# Mutational analysis of a minibinder interface

The target was the SMODS and SLOG-associating 2TM effector domain-containing protein from Betaproteobacteria.

Target sequence: MADLHQRCWDIRWRLMMSSMYHQKRERFLDGLDRFAKFLSAIGGAAAFAQIKADPELSMWFAGSIALISTLSLTYGPAAKARRHAELARDYKRLEAELVECGNDFDDAKLSGFDAKLLRLEASEPATLGALVTQCHNELSVAFDHAAKVTPLPWWQRPLKNVFDFDQSLGNVTPPTKPDQA

Starting binder sequence: RRKILKKFFKKIIKFALKYFQKKLKIKIKELKKVTKKGGTPTSDREIRNLLADIADILDKIGPVQIALDIVD

Backbone model:
């Protein structure tokens, strides 16, 4: 009985972590797409303003717009953001299904949820370790598990959405299920 | 020198525009294929994502066309 409840909590913790991670990735990638569009608008305005005064500079702005647009389409931050939004929703839906079971679960049901979780994880893009640590810390604070918080070094904080910083595996281990009165 | 630079940027921008038009055609073909399947939650998700991808490509074609007009 207790091992089934702990197993259910472990699955739920992983679902909450994955959903939060993908929501943060979505937010960053959507912002990146918007920033690229903003730069293209500024560049176009600048190119137009300079078309008669300095045609050579205007041509460089025009080339920059083409380069930014090509990189943005090739990298696809808008498409990647939608991918993460879908994954976040899929993890949340699976969490809702798990919660709907209440205490009516057995090894077969939990193995089914484990299989669904693994299928979602298999379809994921590469993870950013520092962002995973941030999600873990935020959930730990929400569930009053502050002792499991692993603070990010100051130099990683602004780069966590760009670079994969190696983190201790312990910072992603699900906490022990909270006491239930 | 200006003529050489103009030809260079014109060629690059035309290549970028061609690339976007090719990607757009591919996405439209994919949309037509998924629309024939229709009626499932999975196909509805694919349709939304393809429409969003098409909108994104169209958003980038405009500025690239303006960039070509500037170089011309």
């Amino acid at each position: 009985m207790a091992d089934l409840h702990q197993r259910c909590w472990d699955i739920r913790w992983r679902l909450m972590m994955s959903s939060m991670y993908h929501q943060k990735r979505e937010r960053f990638l959507d912002g990146l797409d918007r920033f690229a569009k903003f730069l293209s608008a500024i560049g176009g305005a600048a190119a137009f303003a300079q078309i008669k005064a300095d045609p050579e500079l205007s041509m460089w702005f025009a080339g920059s717009i083409a380069l930014i647009s090509t990189l943005s389409l090739t990298y696809g931050p808008a498409a990647k953001a939608r991918r993460h939004a879908e994954l976040a929703r899929d993890y949340k839906r699976l969490e809702a299904e798990l919660v709907e079971c209440g205490n009516d679960f057995d090894d077969a049901k939990l193995s089914g949820f484990d299989a669904k979780l693994l299928r979602l994880e298999a379809s994921e893009p590469a993870t950013l370790g520092a962002l995973v640590t941030q999600c873990h810390n935020e959930l730990s604070v929400a569930f009053d598990h502050a002792a499991k918080v692993t603070p990010l070094p100051w130099w990683q904080r602004p780069l966590k959405n760009v670079f994969d910083f190696d983190q201790s595996l312990g910072n992603v281990t699900p906490p022990t299920k909270p006491d239930q009165a | 020198r200006r003529k050489i630079l103009k030809k260079f940027f014109k060629k690059i921008i035309k290549f970028a525009l061609k690339y976007f038009q090719k990607k757009l055609k591919i996405k439209i073909k994919e949309l037509k294929k998924v629309t024939k399947k229709g009626g499932t939650p999975t196909s509805d998700r694919e349709i939304r994502n393809l429409l969003a991808d098409i909108a994104d490509i169209l958003d980038k074609i405009g500025p690239v066309q303006i960039a070509l007009d500037i170089v011309d």

All structures and changes in binding described here were computed rather than measured.

## Around target Leu73 and Arg82

The first mutant was Phe9→Leu + Phe20→Gly + Arg45→His + Lys60→Ala. In the binder's first helix, Phe9 had rested on target Met59, Trp60 and Gly63, and Phe20 on target Ser69, Thr70 and Leu73. In its second, Arg45 and Lys60 had formed salt bridges with target Asp90 and Asp33, respectively. Adding these mutations made little predicted difference, and the parent sequence was kept. Both bridges disappeared, but new hydrogen bonds, including one from binder His45 to target Glu86, may have compensated.

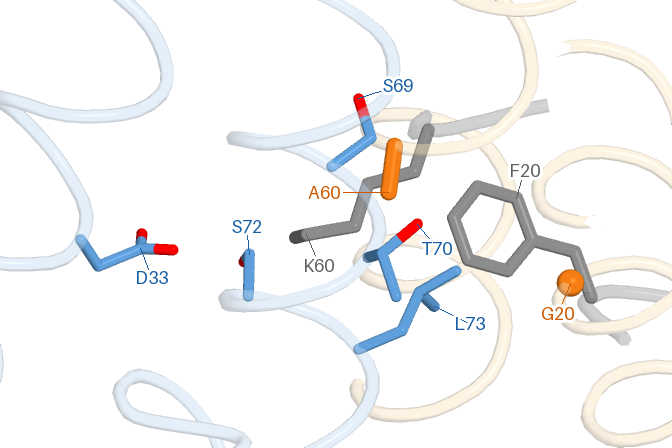
Lys60→Ala and Phe20→Gly near target Asp33, Ser69 and Leu73, with old side chains gray, new ones orange and target residues blue. In every panel, a dashed line is a polar contact in that particular model; a bond that most other predictions lack is treated as absent in the text.

Phe20→Tyr + Asp59→Ser added a hydroxyl to the ring beside target Leu73 and removed a carboxylate paired with target Lys37. In the prediction, this mutant looked like a step backward. It could not be placed reliably on the target, so the cause remained open.

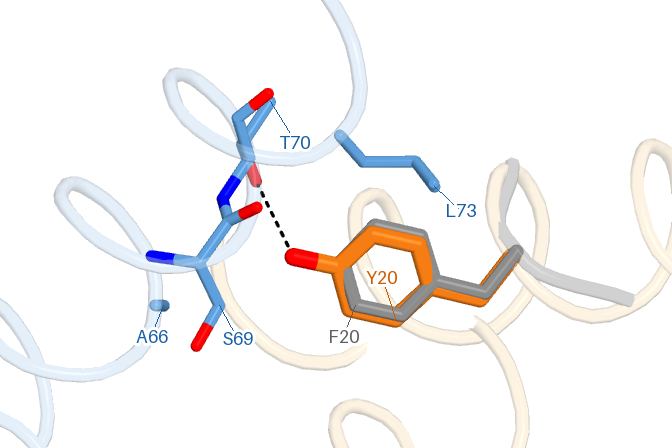
Phe20→Tyr beside target Ala66, Ser69, Thr70 and Leu73.

Phe9→Tyr + Ala52→Leu + Lys60→Leu + Ile70→Asp altered residues that had touched target Trp60, Arg82, Asp33 and Ile51, respectively. Predicted affinity decreased sharply. No dependable complex emerged, although placing a charge where isoleucine had made nonpolar contact was a plausible cost.

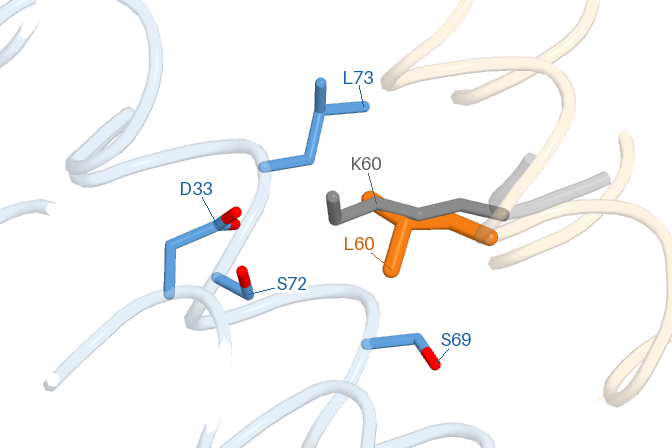
Lys60→Leu near target Asp33, Ser72 and Leu73.

In Asn49→Thr + Ala52→Asp + Asp56→Phe + Ile70→Trp, the original asparagine had hydrogen-bonded to target Glu86, while the others had lain by target Arg82, Asp33 and Ile51, in that order. There was reason to expect much weaker binding. The geometry was uncertain, but the added bulk or a lost hydrogen bond may have outweighed any relief of repulsion from target Asp33.

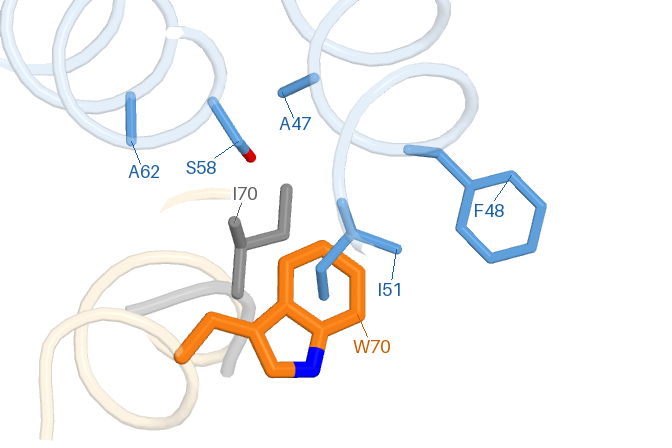
Ile70→Trp among target Ala47, Phe48, Ile51 and Ser58.

Asn49→Gly + Lys60→Met removed polar partners of target Glu86 and Asp33. Modelled affinity probably sank below that of the parent sequence, and the binding mode was unresolved. Because the first mutant had tolerated losing binder Lys60, suspicion fell on the glycine, which lacks an amide side chain and tends to destabilize helices.

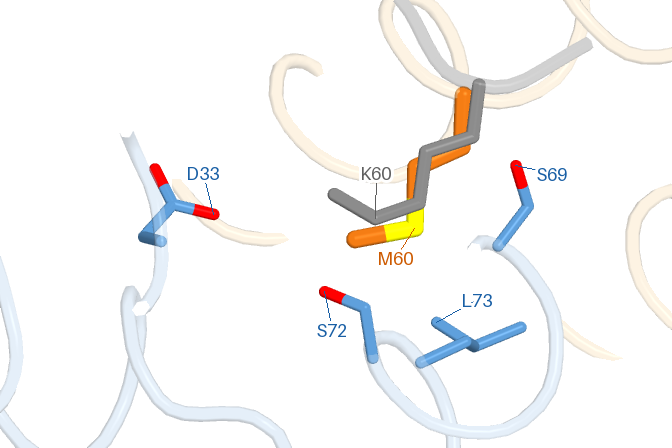
Lys60→Met near target Asp33, Ser72 and Leu73.

Asp53→Ser + Val71→Tyr replaced a salt-bridge partner of target Arg82 and a valine that had grazed target Met59 and Ala62. Put simply, the binder was predicted to stick far less tightly. Without a trustworthy structure, lost charge pairing could not be distinguished from crowding by tyrosine.

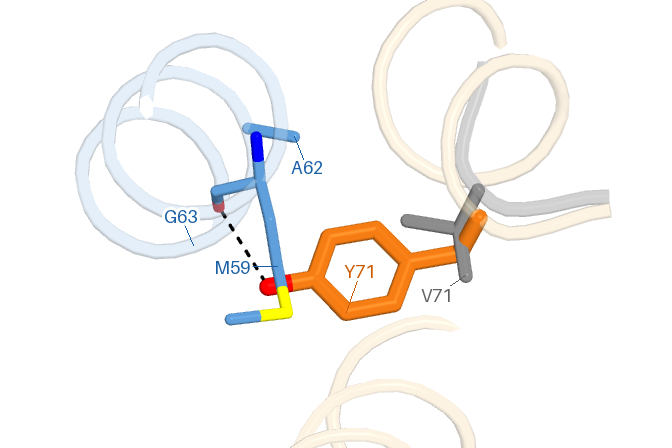
Val71→Tyr beside target Met59, Ala62 and Gly63.

## The surface spanning target Lys37, Ala62 and Ser69

Phe20→Thr + Ile66→Gln exchanged the ring over target Ser69, Thr70 and Leu73, along with an isoleucine lacking a consistent partner. Adding this pair was expected to tighten binding, and the mutant became the parent sequence. Binder Thr20 still met target Leu73, and binder Gln66 brushed target Gly44. Salt bridges appeared from binder Arg45 and Asp56 to target Glu86 and Arg82, respectively, suggesting that some benefit was indirect.

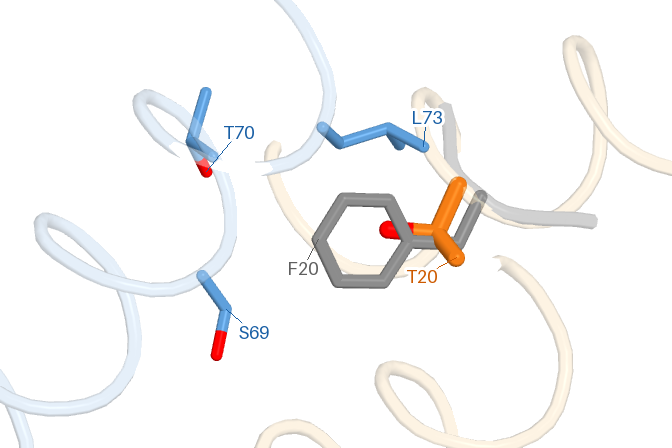
Phe20→Thr beside target Ser69, Thr70 and Leu73.

Ile13→Met + Asp53→Gln changed a residue seated on target Ala62 and Ala66 and neutralized a partner of target Arg82. The mutant looked like a large step backward in predicted binding, and its placement was uncertain. As with serine at position 53, losing the salt bridge was a likely cause, though methionine could have contributed.

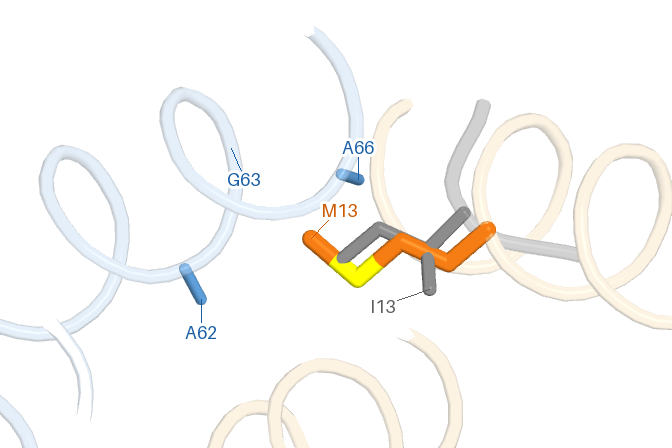
Ile13→Met beside target Ala62, Gly63 and Ala66.

Thr20→His + Pro63→Phe replaced the threonine on target Leu73 and a proline that had skimmed target Ile65 and Ser69. Computed affinity increased, and both mutations were carried forward. Binder His20 hydrogen-bonded to target Ser69 while covering Thr70 and Leu73, and binder Phe63 reached target Lys37, Ser40 and Ala41. A polar ring plausibly suited the mixed hydroxyl and hydrocarbon surface, while replacing proline may have improved both packing and helix stability.

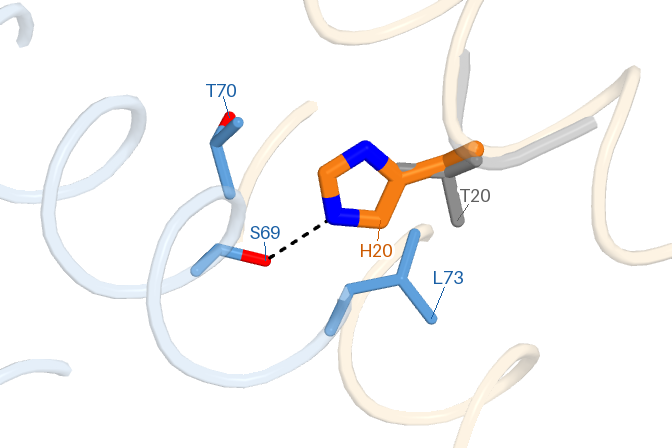
Thr20→His beside target Ser69, Thr70 and Leu73.

Lys6→Asp + Ala52→Thr + Phe63→Leu + Ala67→Leu involved residues lying against target Met59, Arg82, Ala41 and Ala62, respectively. The calculations gave reason to expect weaker binding. Although binder Leu67 gained contact with target Ala66, binder Leu63 met target Ile65 instead of the patch phenylalanine had covered, a possible source of the decline.

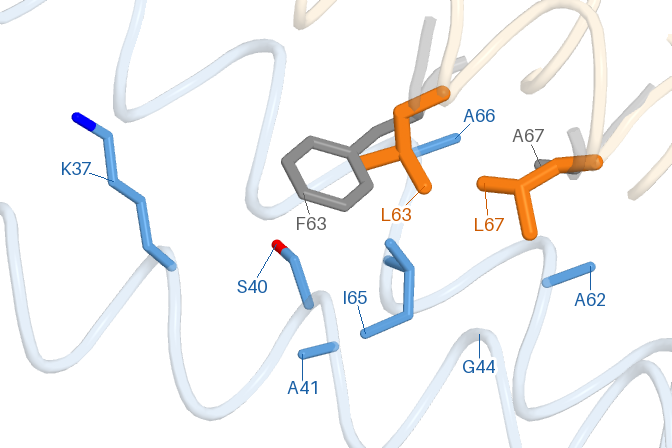
Ala67→Leu and Phe63→Leu among target Lys37, Ala41, Ala62 and Ile65.

Next came Lys23→Val + Asp59→Gln + Lys60→His + Asp69→Ala. Binder Lys23 had touched target Leu73, binder Asp59 and Lys60 had paired with target Lys37 and Asp33, and binder Asp69 had lacked a stable partner. Predicted affinity probably rose above that of the parent sequence, which this mutant replaced. Valine preserved the leucine contact, while glutamine and histidine hydrogen-bonded to target Lys37 and Ser69, respectively. Neutral groups cost less to strip of water than charged ones, which may have offset the lost bridges.

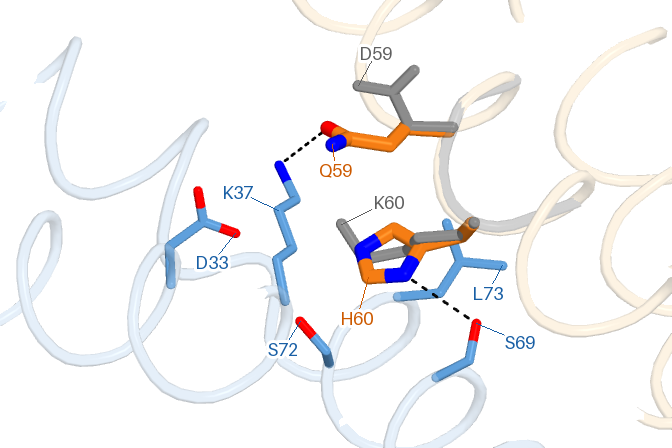
Lys60→His and Asp59→Gln near target Asp33, Lys37 and Ser69.

## The binder's first helix and the interface margins

Lys3→Glu + Lys37→Arg concerned binder lysines with no persistent target contact. In short, the binder was predicted to stick much as before, and the parent sequence stayed. Neither replacement engaged the target, which probably explained why even a charge reversal mattered little.

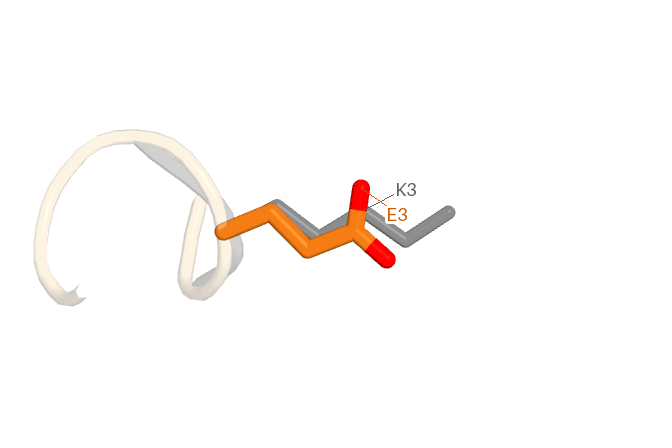
Lys3→Glu, with no target residue close enough to be drawn.

His20→Trp + Ala52→Glu + Ile57→Glu + Val71→Tyr replaced a hydrogen-bond partner of target Ser69 and residues resting on target Arg82, Leu73 and Met59, respectively. Adding these mutations was expected to weaken binding greatly. Binder Glu52 bridged to target Arg82, and binder Tyr71 hydrogen-bonded to the backbone of target Met59. However, tryptophan lost the serine bond, binder Glu57 set a charge against target Leu73, and some first-helix contacts lapsed, costs that apparently outweighed the gains.

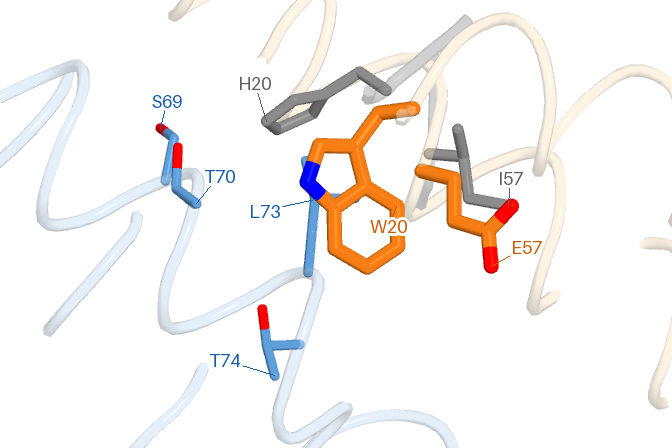
His20→Trp and Ile57→Glu near target Ser69, Leu73 and Thr74.

In Arg2→Asn + Leu5→Phe + Ala52→Val + Val64→Glu, the original leucine and alanine had contacted target Glu56 and Arg82, the arginine had grazed target Pro55 and Met59, and the valine had brushed target Ser69. The mutant looked like a major setback in predicted affinity. Binder Glu64 lay against target Ser69, whose hydrogen bonds with binder His20 and His60 were rearranged or partly lost. The carboxylate may have disturbed this network.

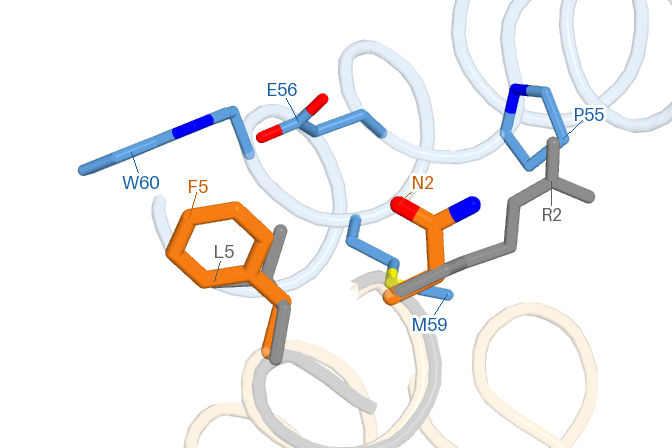
Leu5→Phe and Arg2→Asn near target Pro55, Glu56 and Met59.

Arg2→Tyr + Leu5→Lys again changed the residues near target Pro55 and Glu56. Computed affinity was roughly maintained, and neither mutation was retained. Tyrosine settled on target Pro55 and Met59, and lysine formed a salt bridge with target Glu56, but these contacts were perhaps too exposed to water to add much.

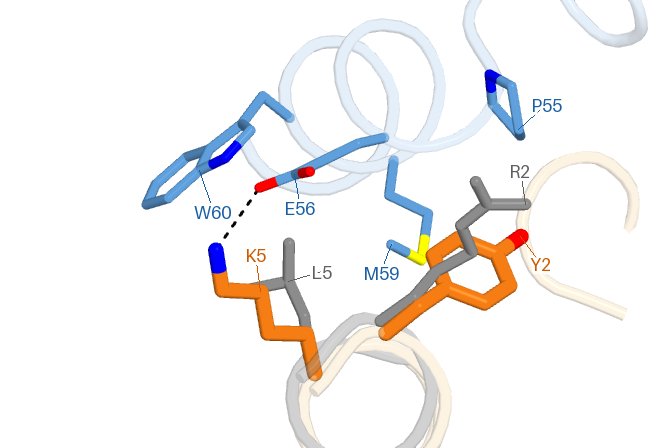
Arg2→Tyr and Leu5→Lys near target Pro55, Glu56 and Met59.

Lys6→Arg + Ala16→Ile altered a residue lying along target Met59 and an alanine just reaching target Ala66 and Thr70. There was reason to expect neither stronger nor weaker binding, so the parent sequence stood. Arginine kept the methionine contact, and isoleucine fitted against target Ala66. Binder Tyr19 meanwhile lost its packing against target Thr70, possibly cancelling the gain.

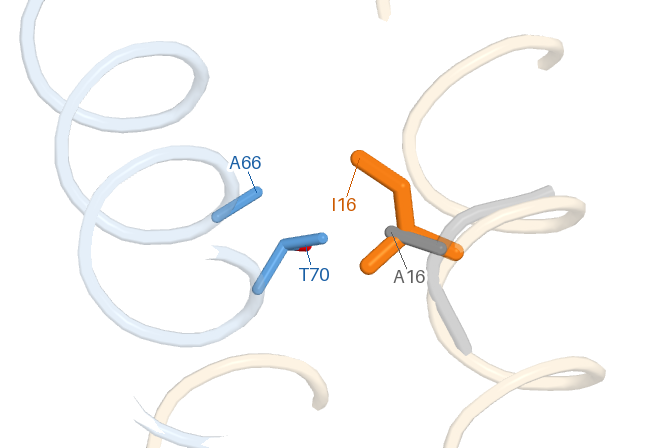
Ala16→Ile beside target Ala66 and Thr70.

Val23→Asp + Arg45→Asp + Asn49→Gln + Ala69→Val affected, in order, a contact with target Leu73, a salt bridge to target Asp90, a hydrogen bond to target Glu86 and a glancing contact with target Phe48. Modelled affinity probably sank far below that of the parent sequence. Binder Val69 engaged target Phe48, but the other interactions faded or vanished. Aspartate likely suited neither the nonpolar leucine nor the acidic patch.

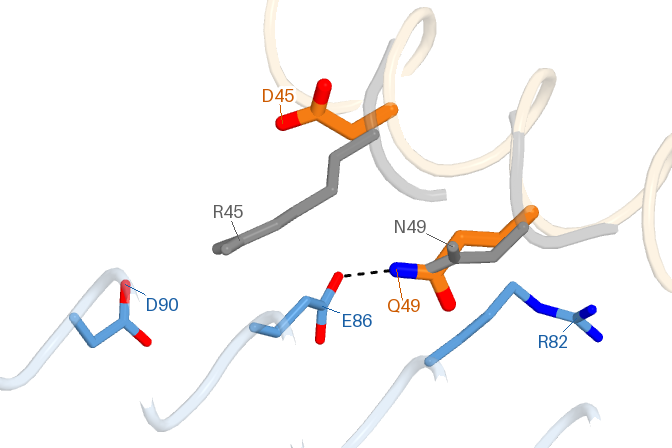
Arg45→Asp and Asn49→Gln near target Arg82, Glu86 and Asp90.

## The interface as a whole

The best design carried Phe20→His + Lys23→Val + Asp59→Gln + Lys60→His + Pro63→Phe + Ile66→Gln + Asp69→Ala. It was predicted to bind far better than the starting binder, through a confidently modelled interface.

Final binder sequence: RRKILKKFFKKIIKFALKYHQKVLKIKIKELKKVTKKGGTPTSDREIRNLLADIADILQHIGFVQQALAIVD

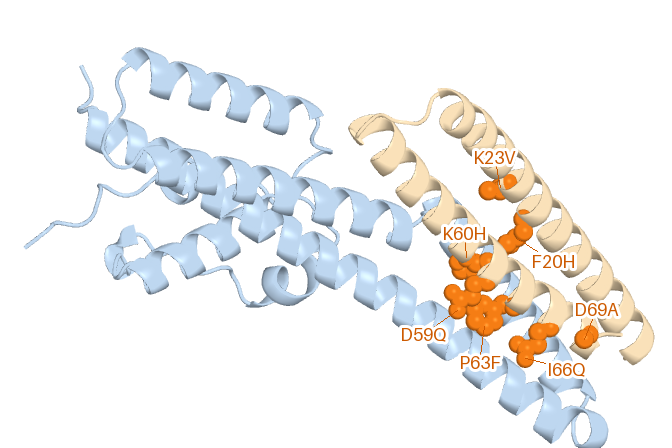
The final complex, with the target pale blue, the binder pale orange and side chains that differ from the start as orange spheres.

Because every mutant combined several mutations, preferences at single positions remained inferences. The predictions favored nonpolar binder residues at positions 9, 13, 23, 57, 67, 70 and 71, along the target helix bearing Met59, Ala62 and Leu73. They also favored histidines at binder positions 20 and 60 to hydrogen-bond with target Ser69, and binder Gln59 and Phe63 beside target Lys37. At the charged patch, they favored keeping binder Asp53, Asn49 and Arg45 opposite target Arg82, Glu86 and Asp90, respectively, although histidine was tolerated at position 45.

On the binder, the predictions argued against enlarging Ala52, replacing Asn49 or Asp53, introducing acids at positions 23, 45, 57, 64 or 70, and placing tyrosine or tryptophan at 20, tryptophan at 70 or tyrosine at 71. Extra contacts near the binder's amino terminus brought no predicted advantage.